How does an antibody grip a surface where greasy side chains sit right beside charges of both signs? Our target, a carrier domain-containing protein from Paenibacillus, poses that problem on a largely helical face.

The target sequence is: MTNSTDQALFQTVREAVVTVMKRNVELNENTKLSDEGLDSITTVRLLVQLEKKLSIQFREEDLTLDNFVTISSIMAMLGKYGVTA

The starting antibody Fv is: VH: EVQLQESGPSLVKPSQTLSLTCSVTGDLKKIYVLSWIRKFPGNKLEYMGYIEIGGKTSYHPSLKSRISITRDTSKNQYYLQLNSVTTEDTATYYCARLAYDYWGQGTSVTVSS VL: DIVLTQSPATLSVTPGDSVSLSCRASQSVEDALHWYQQKSHESPRLLIKYADLRESGIPSRFSGSGSGTDFTLSINSVETEDFGMYFCQQVYNNAFTFGGGTKLEIK

Predicted structure:
């Protein structure tokens, strides 16, 4: 985490992940989310949570598993939407 | 763009197995949970179950003994199988993708002697 | 089991009226509540996600509110194309339960 904008976005995404996982999970930006139990159904819930929290609508092209490997990969994908914390 | 289309028989006899196909156009690498939903006469909707891209399924408890949702990724097809049908299974059946408002057109199935 | 009770079952209105449709959950679903419209001979259409987030392409006369157990879909100045069935759906757990629906019909 290299600056305050990235830290705020990280916390927003981390909170969304924790919410959809419905358990206390230790997460940093490089934690592989599938190892912590993020499956396709929880990923769908995460997408909608992020749309709500960030007031965006994901484009179909971004809805790939590669974009949801880590919080860092989610944050990189969110950069396409102009999202800053 | 993802498109969904249901197909299968419109008439099934009681005690038989109902088999429906959902044909999908679009990239299967997408985050994708394929659901089956049905609408009964009288406009009641029932969520039947889903299959996710990794193959895991979840079914409505009232259907769990009779339902199977499967897929064939080489054909981009998803299948609903409902065993031991009765007239109460008469409905319009939809396949849908969760959270992204892609529903098939629906296919009407009547269970009758 | 989470049960969603929609009221009223039927709502008869004149185009131009503003209306509110209710969805009550038997236990808290937080904000995990979607609204759908279904017109005759059509597939359901997602209107509102997570209680209050309007889906892209949905007219601004549709809005959602509520959390916990009580949710409202509001239609400001109903138009003739708005008549049909409206369903709420909980997405809090994997049962993804639908409400019984409200029929919006012309008076």
């Amino acid at each position: 985490m290299t600056n305050s904008t990235d830290q705020a976005l990280f916390q927003t995404v981390r909170e969304a992940v924790v919410t959809v996982m419905k358990r206390n999970v230790e997460l940093n930006e490089n934690t592989k989310l599938s190892d912590e139990g993020l499956d396709s159904i929880t990923t769908v819930r995460l997408l909608v949570q992020l749309e709500k929290k960030l007031s965006i609508q994901f484009r179909e092209e971004d809805l790939t598993l590669d974009n949801f490997v880590t919080i860092s990969s989610i944050m990189a994908m969110l950069g396409k939407y102009g999202v800053t914390a | 763009e993802v498109q969904l289309q249901e197909s299968g028989p419109s008439l099934v006899k009681p005690s038989q197995t109902l088999s429906l196909t959902c044909s999908v156009t679009g990239d299967l690498k997408k985050i994708y949970v394929l659901s089956w939903i049905r609408k009964f006469p009288g406009n009641k909707l029932e969520y039947m179950g889903y299959i996710e891209i990794g193959g895991k399924t979840s079914y409505h408890p009232s259907l769990k003994s009779r339902i199977s949702i499967t897929r064939d990724t080489s054909k981009n097809q998803y299948y609903l199988q409902l065993n031991s049908v009765t007239t109460e299974d008469t409905a319009t059946y939809y396949c849908a993708r969760l959270a992204y408002d892609y529903w098939g057109q629906g296919t009407s199935v009547t269970v009758s002697s | 089991d989470i049960v969603l009770t929609q009221s009223p079952a039927t709502l008869s209105v004149t185009p131009g009226d503003s209306v509110s449709l209710s969805c009550r959950a038997s236990q808290s679903v937080e904000d995990a509540l979607h609204w759908y419209q279904q017109k005759s001979h059509e597939s359901p259409r997602l209107l509102i996600k997570y209680a209050d987030l309007r889906e892209s392409g949905i007219p601004s006369r549709f809005s959602g509110s509520g959390s916990g157990t009580d949710f409202t879909l509001s239609i400001n100045s109903v138009e003739t194309e708005d008549f049909g069935m409206y369903f709420c759906q909980q997405v809090y757990n994997n049962a993804f339960t639908f409400g019984g629906g409200t029929k919006l019909e012309i008076k």

Every structure and outcome here is computed, and no affinity has been measured. Antibody residues carry HC or LC, for heavy or light chain, and are numbered sequentially along each. All other residues are the target's.

We begin with HC Ile31Tyr + HC Arg97His. The isoleucine has no steady contact, while the arginine forms a salt bridge with Glu60. My guess, from the model, is that the pair weakens binding. The tyrosine only grazes Leu63, and the histidine holds nothing. Losing the bridge is a plausible cause, though the substitutions are not separated.

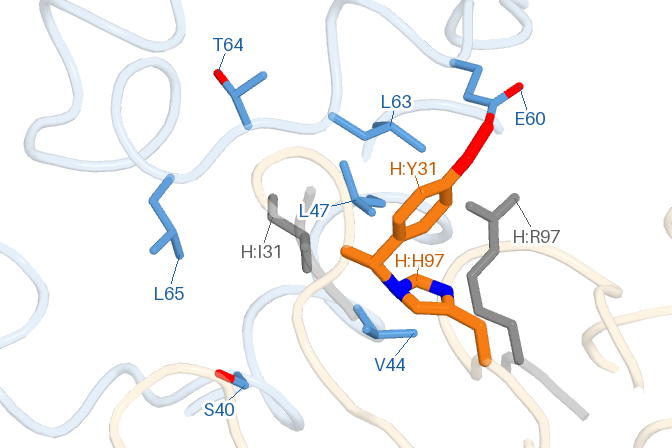
HC Ile31Tyr + HC Arg97His near Glu60 and Leu63, with old side chains gray, new ones orange and target residues blue. Each close-up shows one of several predicted models, with close polar atoms joined by dashes; the text counts only contacts that most of the models share.

Next comes HC Tyr102Trp, where the tyrosine brushes Glu60. The predicted effect is that binding gets neither stronger nor weaker. The larger ring rests against Glu60, but covering a carboxylate apparently earns little.

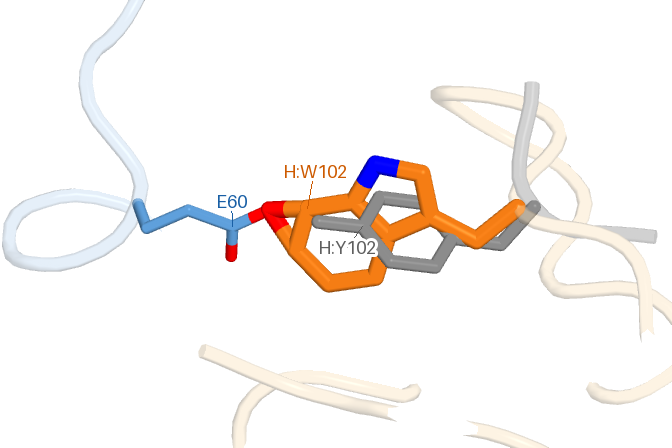
HC Tyr102Trp beside Glu60.

Now take HC Tyr100Asn + LC Asn94Gly. The tyrosine lies against Leu47 and Leu63, and the asparagine hydrogen-bonds to Arg45. Swapping these in is expected to leave a weaker binder. Neither replacement keeps a steady contact, and HC Val33 slips off Ser40 and Ile41. Lost hydrophobic cover, the lost hydrogen bond, or both could be responsible.

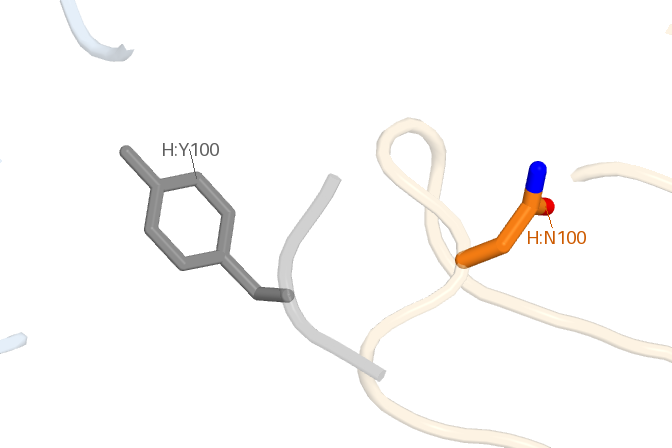
HC Tyr100Asn, with the old binder laid onto the new pose and no target residue close enough to draw.

In HC Ile53Leu + LC Ala51Thr, the isoleucine skims Ser40 and Leu65, and the alanine has no regular partner. As a result of these substitutions, predicted affinity holds. The leucine settles against Leu65 and the threonine just reaches Lys52, probably too little to matter.

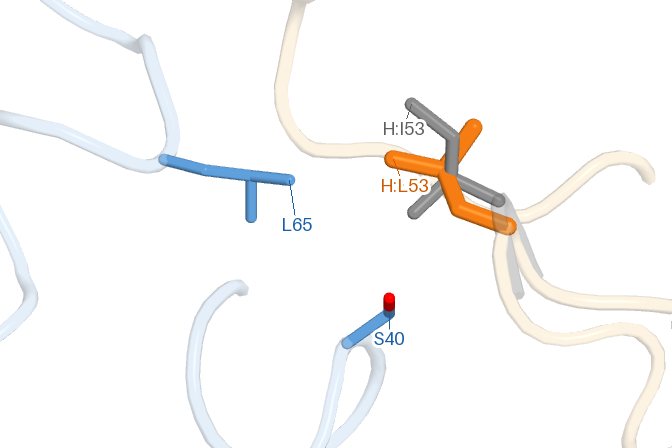
HC Ile53Leu near Ser40 and Leu65.

Consider HC Lys29His + HC Ala99Tyr. The lysine lightly touches Leu63 and Thr64, and the alanine does the same to Val44 and Val48. Assuming the binder acquires both, the modelled complex is about as stable as before. The tyrosine packs against both valines while the histidine loses touch, so a gain and a loss may cancel.

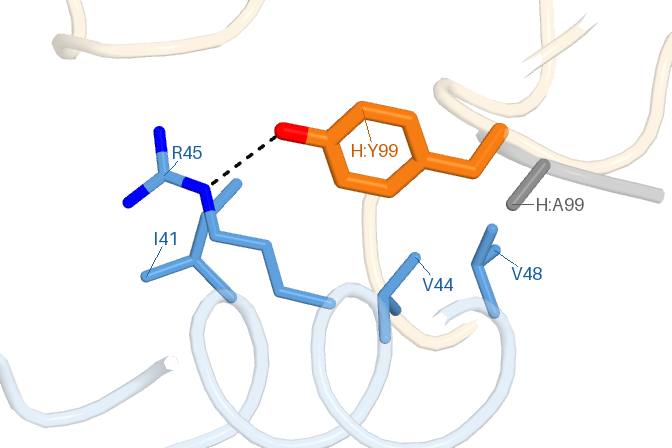
HC Ala99Tyr beside Val44 and Val48.

Then we have HC Lys56Arg + LC Tyr50Arg. The lysine pairs with Asp39. The tyrosine lies on Val48 and Gln49, with a backbone hydrogen bond to Lys52. If we introduce both arginines, the prediction is steady binding. Of those contacts only Gln49 is lost, presumably because arginine can supply both a positive charge and a greasy stem.

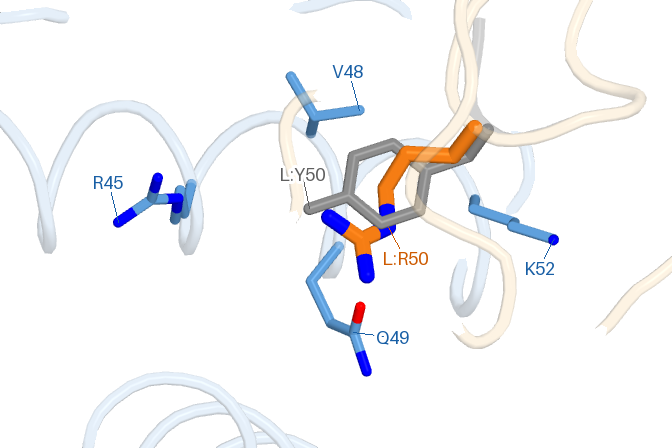
LC Tyr50Arg among Val48, Gln49 and Lys52.

HC Ile31Glu revisits the isoleucine that has no steady contact. My guess, following the calculation, is that it greatly weakens binding. The glutamate lies against Leu65, and the light chain loses contacts with Arg45, Val48 and Glu51. A charge on a hydrophobic residue, with Asp66 nearby, may be costly enough to shift the whole antibody.

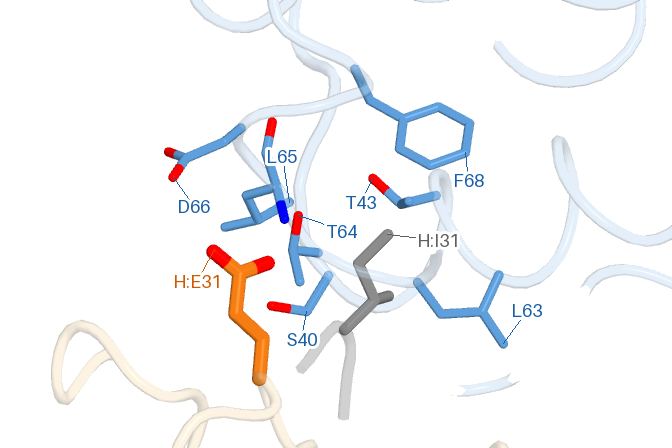
HC Ile31Glu near Leu65 and Asp66.

We turn to LC Lys49Phe + LC Tyr50Phe. This framework lysine lies across Val48 and bridges to Glu51, and the tyrosine meets Val48, Gln49 and Lys52. The likely effect, as computed, is much weaker binding. The model cannot place this antibody reliably, so we cannot read its contacts. Since position 50 tolerated arginine, I suspect the missing lysine, but neither substitution is tested alone.

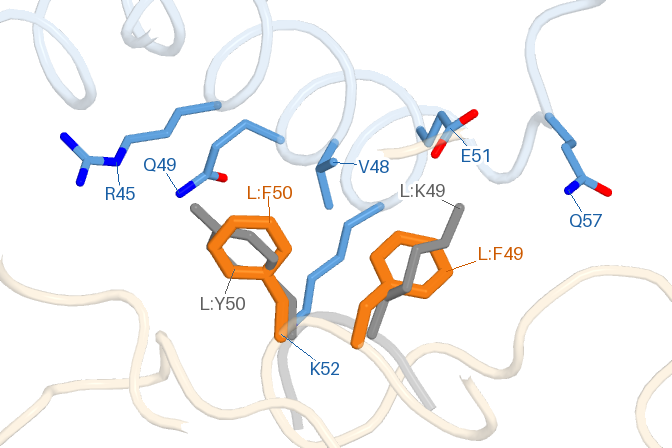
LC Lys49Phe + LC Tyr50Phe laid onto the earlier design's pose, near Val48, Glu51 and Lys52.

In HC Lys30Arg + HC Ile53Val, the lysine leans on Glu60 and the isoleucine skims Ser40 and Leu65. Swapping these in is predicted to leave an about equally good binder. The arginine adds a hydrogen bond to the Glu60 backbone, and the valine skims the same residues. Both substitutions largely preserve the chemistry, which may be why little changes.

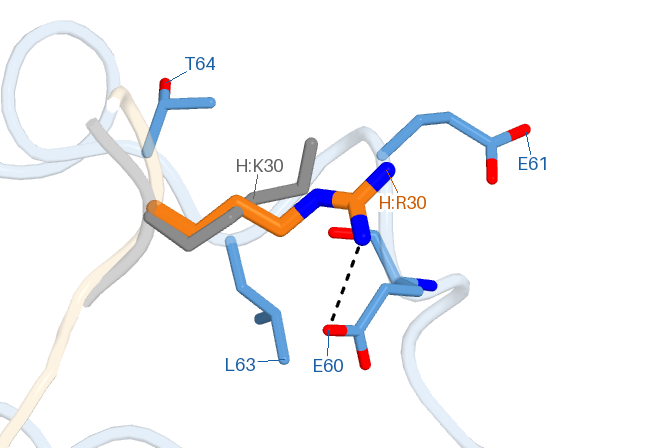
HC Lys30Arg beside Glu60.

Next is HC Glu52Ser + HC Tyr100Phe. The glutamate hydrogen-bonds to Ser40 but sits near the like charge of Asp39, and the tyrosine covers Leu47 and Leu63. With this pair, computed affinity decreases. The serine scarcely reaches Ser40, and the phenylalanine has no steady contact. Any relief of repulsion seems outweighed by lost hydrogen bonds and packing.

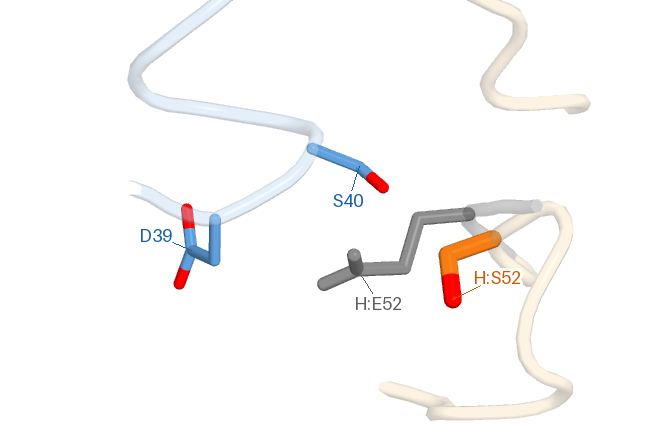
HC Glu52Ser near Asp39 and Ser40.

Now take HC Tyr32Leu + HC Glu52Gln. The tyrosine only brushes Ser40, which the glutamate hydrogen-bonds from beside Asp39. Assuming the binder acquires both, the complex is predicted to be more stable, and this becomes the working design. The leucine nestles among Thr43, Val44, Thr64 and Leu65, its backbone bonding to Ser40. The glutamine hydrogen-bonds to Asp39, Ser40 and the Ile41 backbone. An amide keeps glutamate's reach without its charge, plausibly turning a repelling neighbour into a partner, though the pair shares the credit.

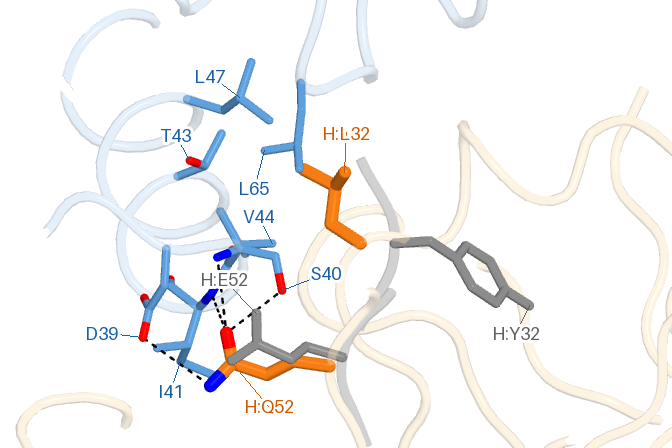
HC Tyr32Leu + HC Glu52Gln among Asp39, Ser40, Ile41, Thr43, Val44 and Leu65.

On that background comes HC Lys30Tyr + HC Arg97Tyr, replacing two positive residues that contact Glu60. If we introduce them, we expect much looser binding. HC Tyr30 meets Thr64 and the Leu65 backbone, HC Tyr97 finds no partner, and HC Tyr100 lets go of Leu47 and Glu51. Both designs lacking HC Arg97 fare worse, suggesting that its salt bridge matters, though each carries another substitution.

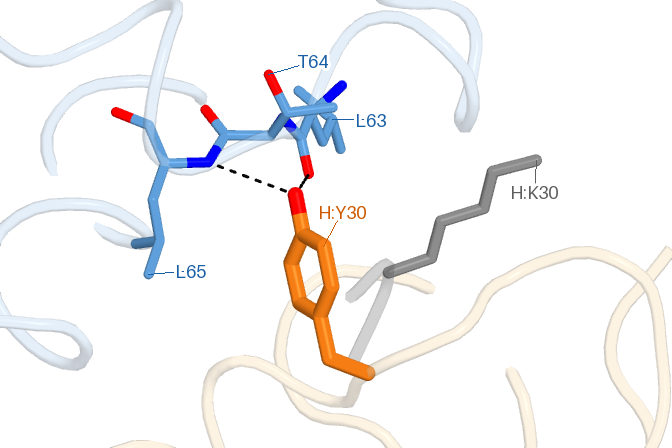
HC Lys30Tyr near Leu63, Thr64 and Leu65, with the old binder laid onto the new pose.

HC Leu32Tyr restores the original ring in place of the leucine lodged among Thr43, Val44, Thr64 and Leu65. My guess from the prediction is that this weakens binding. The tyrosine keeps those neighbours and hydrogen-bonds to the backbone from Leu63 to Leu65. However, HC Gln52 loses a hydrogen bond to Ser40, and HC Tyr100 leaves Leu47. The ring's bulk probably disturbs the surrounding fit.

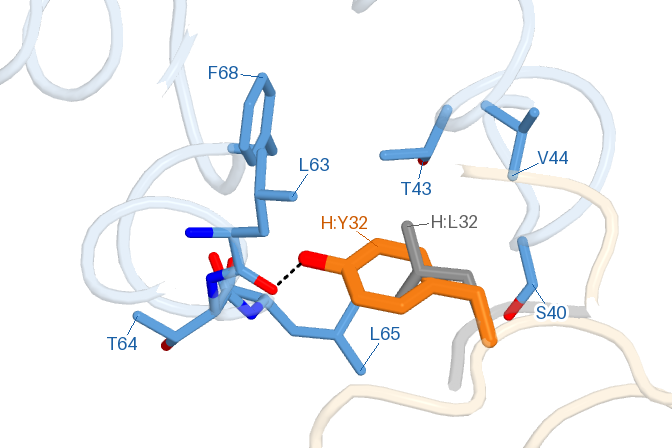
HC Leu32Tyr among Thr43, Val44, Leu63, Thr64 and Leu65.

HC Leu32Ala trims that same well-surrounded leucine to a methyl group. The modelled effect is that binding gets weaker. Alanine hardly reaches Ser40, and although HC Ile31 picks up Thr43, Leu63 and Thr64, other packing on Val44 and Leu65 disappears. With larger and smaller residues both faring worse, leucine seems to be a good match for the space.

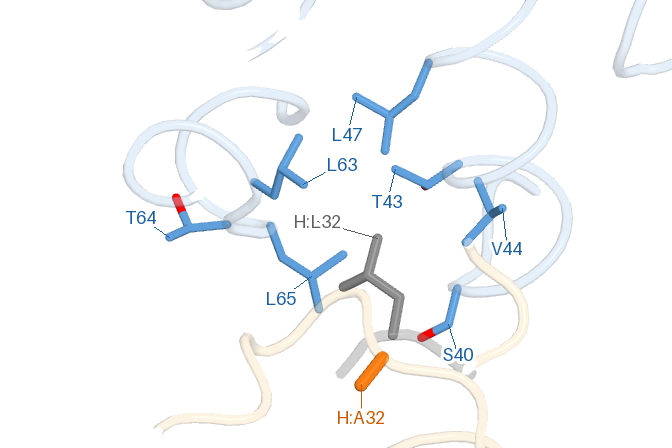
HC Leu32Ala near Ser40, Thr43, Val44 and Leu65.

With LC Val91Ser, we replace a valine whose backbone hydrogen-bonds to Arg45. Swapping in serine is predicted to give a stronger binder, so it joins the working design. That bond persists, and HC Ile53 gains a backbone bond to Ser40. Yet LC Tyr92 loses its bond to Lys22, and LC Phe96 leaves Ile41 and Arg45. The contacts do not explain this gain.

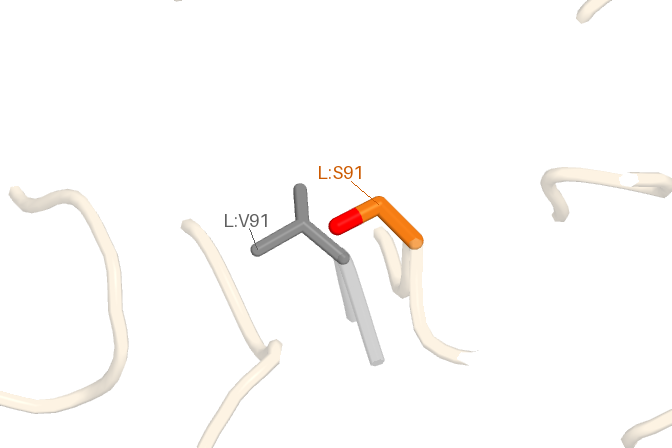
LC Val91Ser, with no target residue close enough to draw.

Now consider HC Ala99Leu + LC Glu55Ala. The alanine grazes Val44 and Val48, and the glutamate grazes Gln57. As a result of the pair, predicted affinity increases, and both are carried forward. The leucine packs against Val44, LC Ala55 still only grazes Gln57, and HC Leu32 gains Ser40 and Leu63. Extra hydrophobic cover may help, but tyrosine at position 99 also added packing without a net gain. Removing a negative charge near an acidic stretch could matter too.

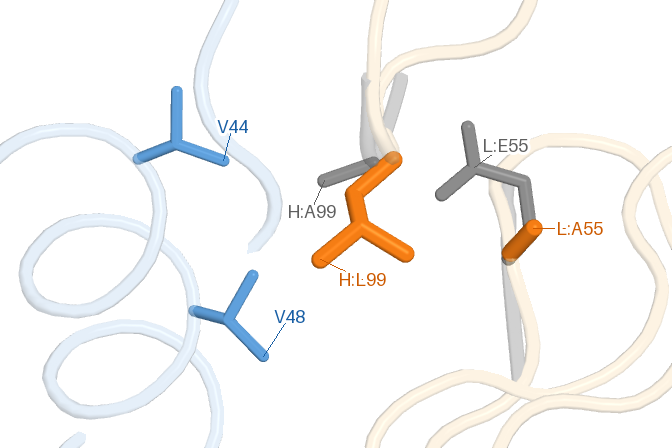
HC Ala99Leu + LC Glu55Ala, with Val44 and Val48 drawn.

That is the best design of the run, carrying HC Tyr32Leu + HC Glu52Gln + HC Ala99Leu + LC Glu55Ala + LC Val91Ser. It is predicted to bind far better than the start, with a confidently modelled interface.

Its sequence is: VH: EVQLQESGPSLVKPSQTLSLTCSVTGDLKKILVLSWIRKFPGNKLEYMGYIQIGGKTSYHPSLKSRISITRDTSKNQYYLQLNSVTTEDTATYYCARLLYDYWGQGTSVTVSS VL: DIVLTQSPATLSVTPGDSVSLSCRASQSVEDALHWYQQKSHESPRLLIKYADLRASGIPSRFSGSGSGTDFTLSINSVETEDFGMYFCQQSYNNAFTFGGGTKLEIK

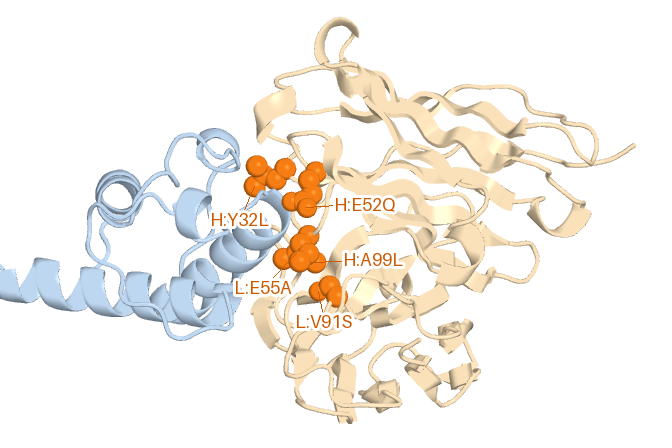
The final complex, with the target pale blue, the binder pale orange and side chains that differ from the start as orange spheres.

So what does this target want? The predictions favor hydrophobic cover around Val44, Leu47, Leu63 and Leu65, most clearly from leucine at HC 32, supported by leucines at HC 98 and 99 and tyrosine at HC 100. Beside Asp39 and Ser40, they favor a neutral hydrogen-bonding amide at HC 52. Around that core, the best design matches charges: HC Arg97 to Glu60, LC Lys49 to Glu51, and LC Asp31 and LC Asp52 to Lys52. Serine is preferred to valine at LC 91, for unclear reasons.

The predictions argue against glutamate at HC 31 and against tyrosine or alanine at HC 32. Less directly, since these substitutions came in pairs, they warn against replacing HC Tyr100 or trading the salt bridges to Glu60 and Glu51 for aromatic rings.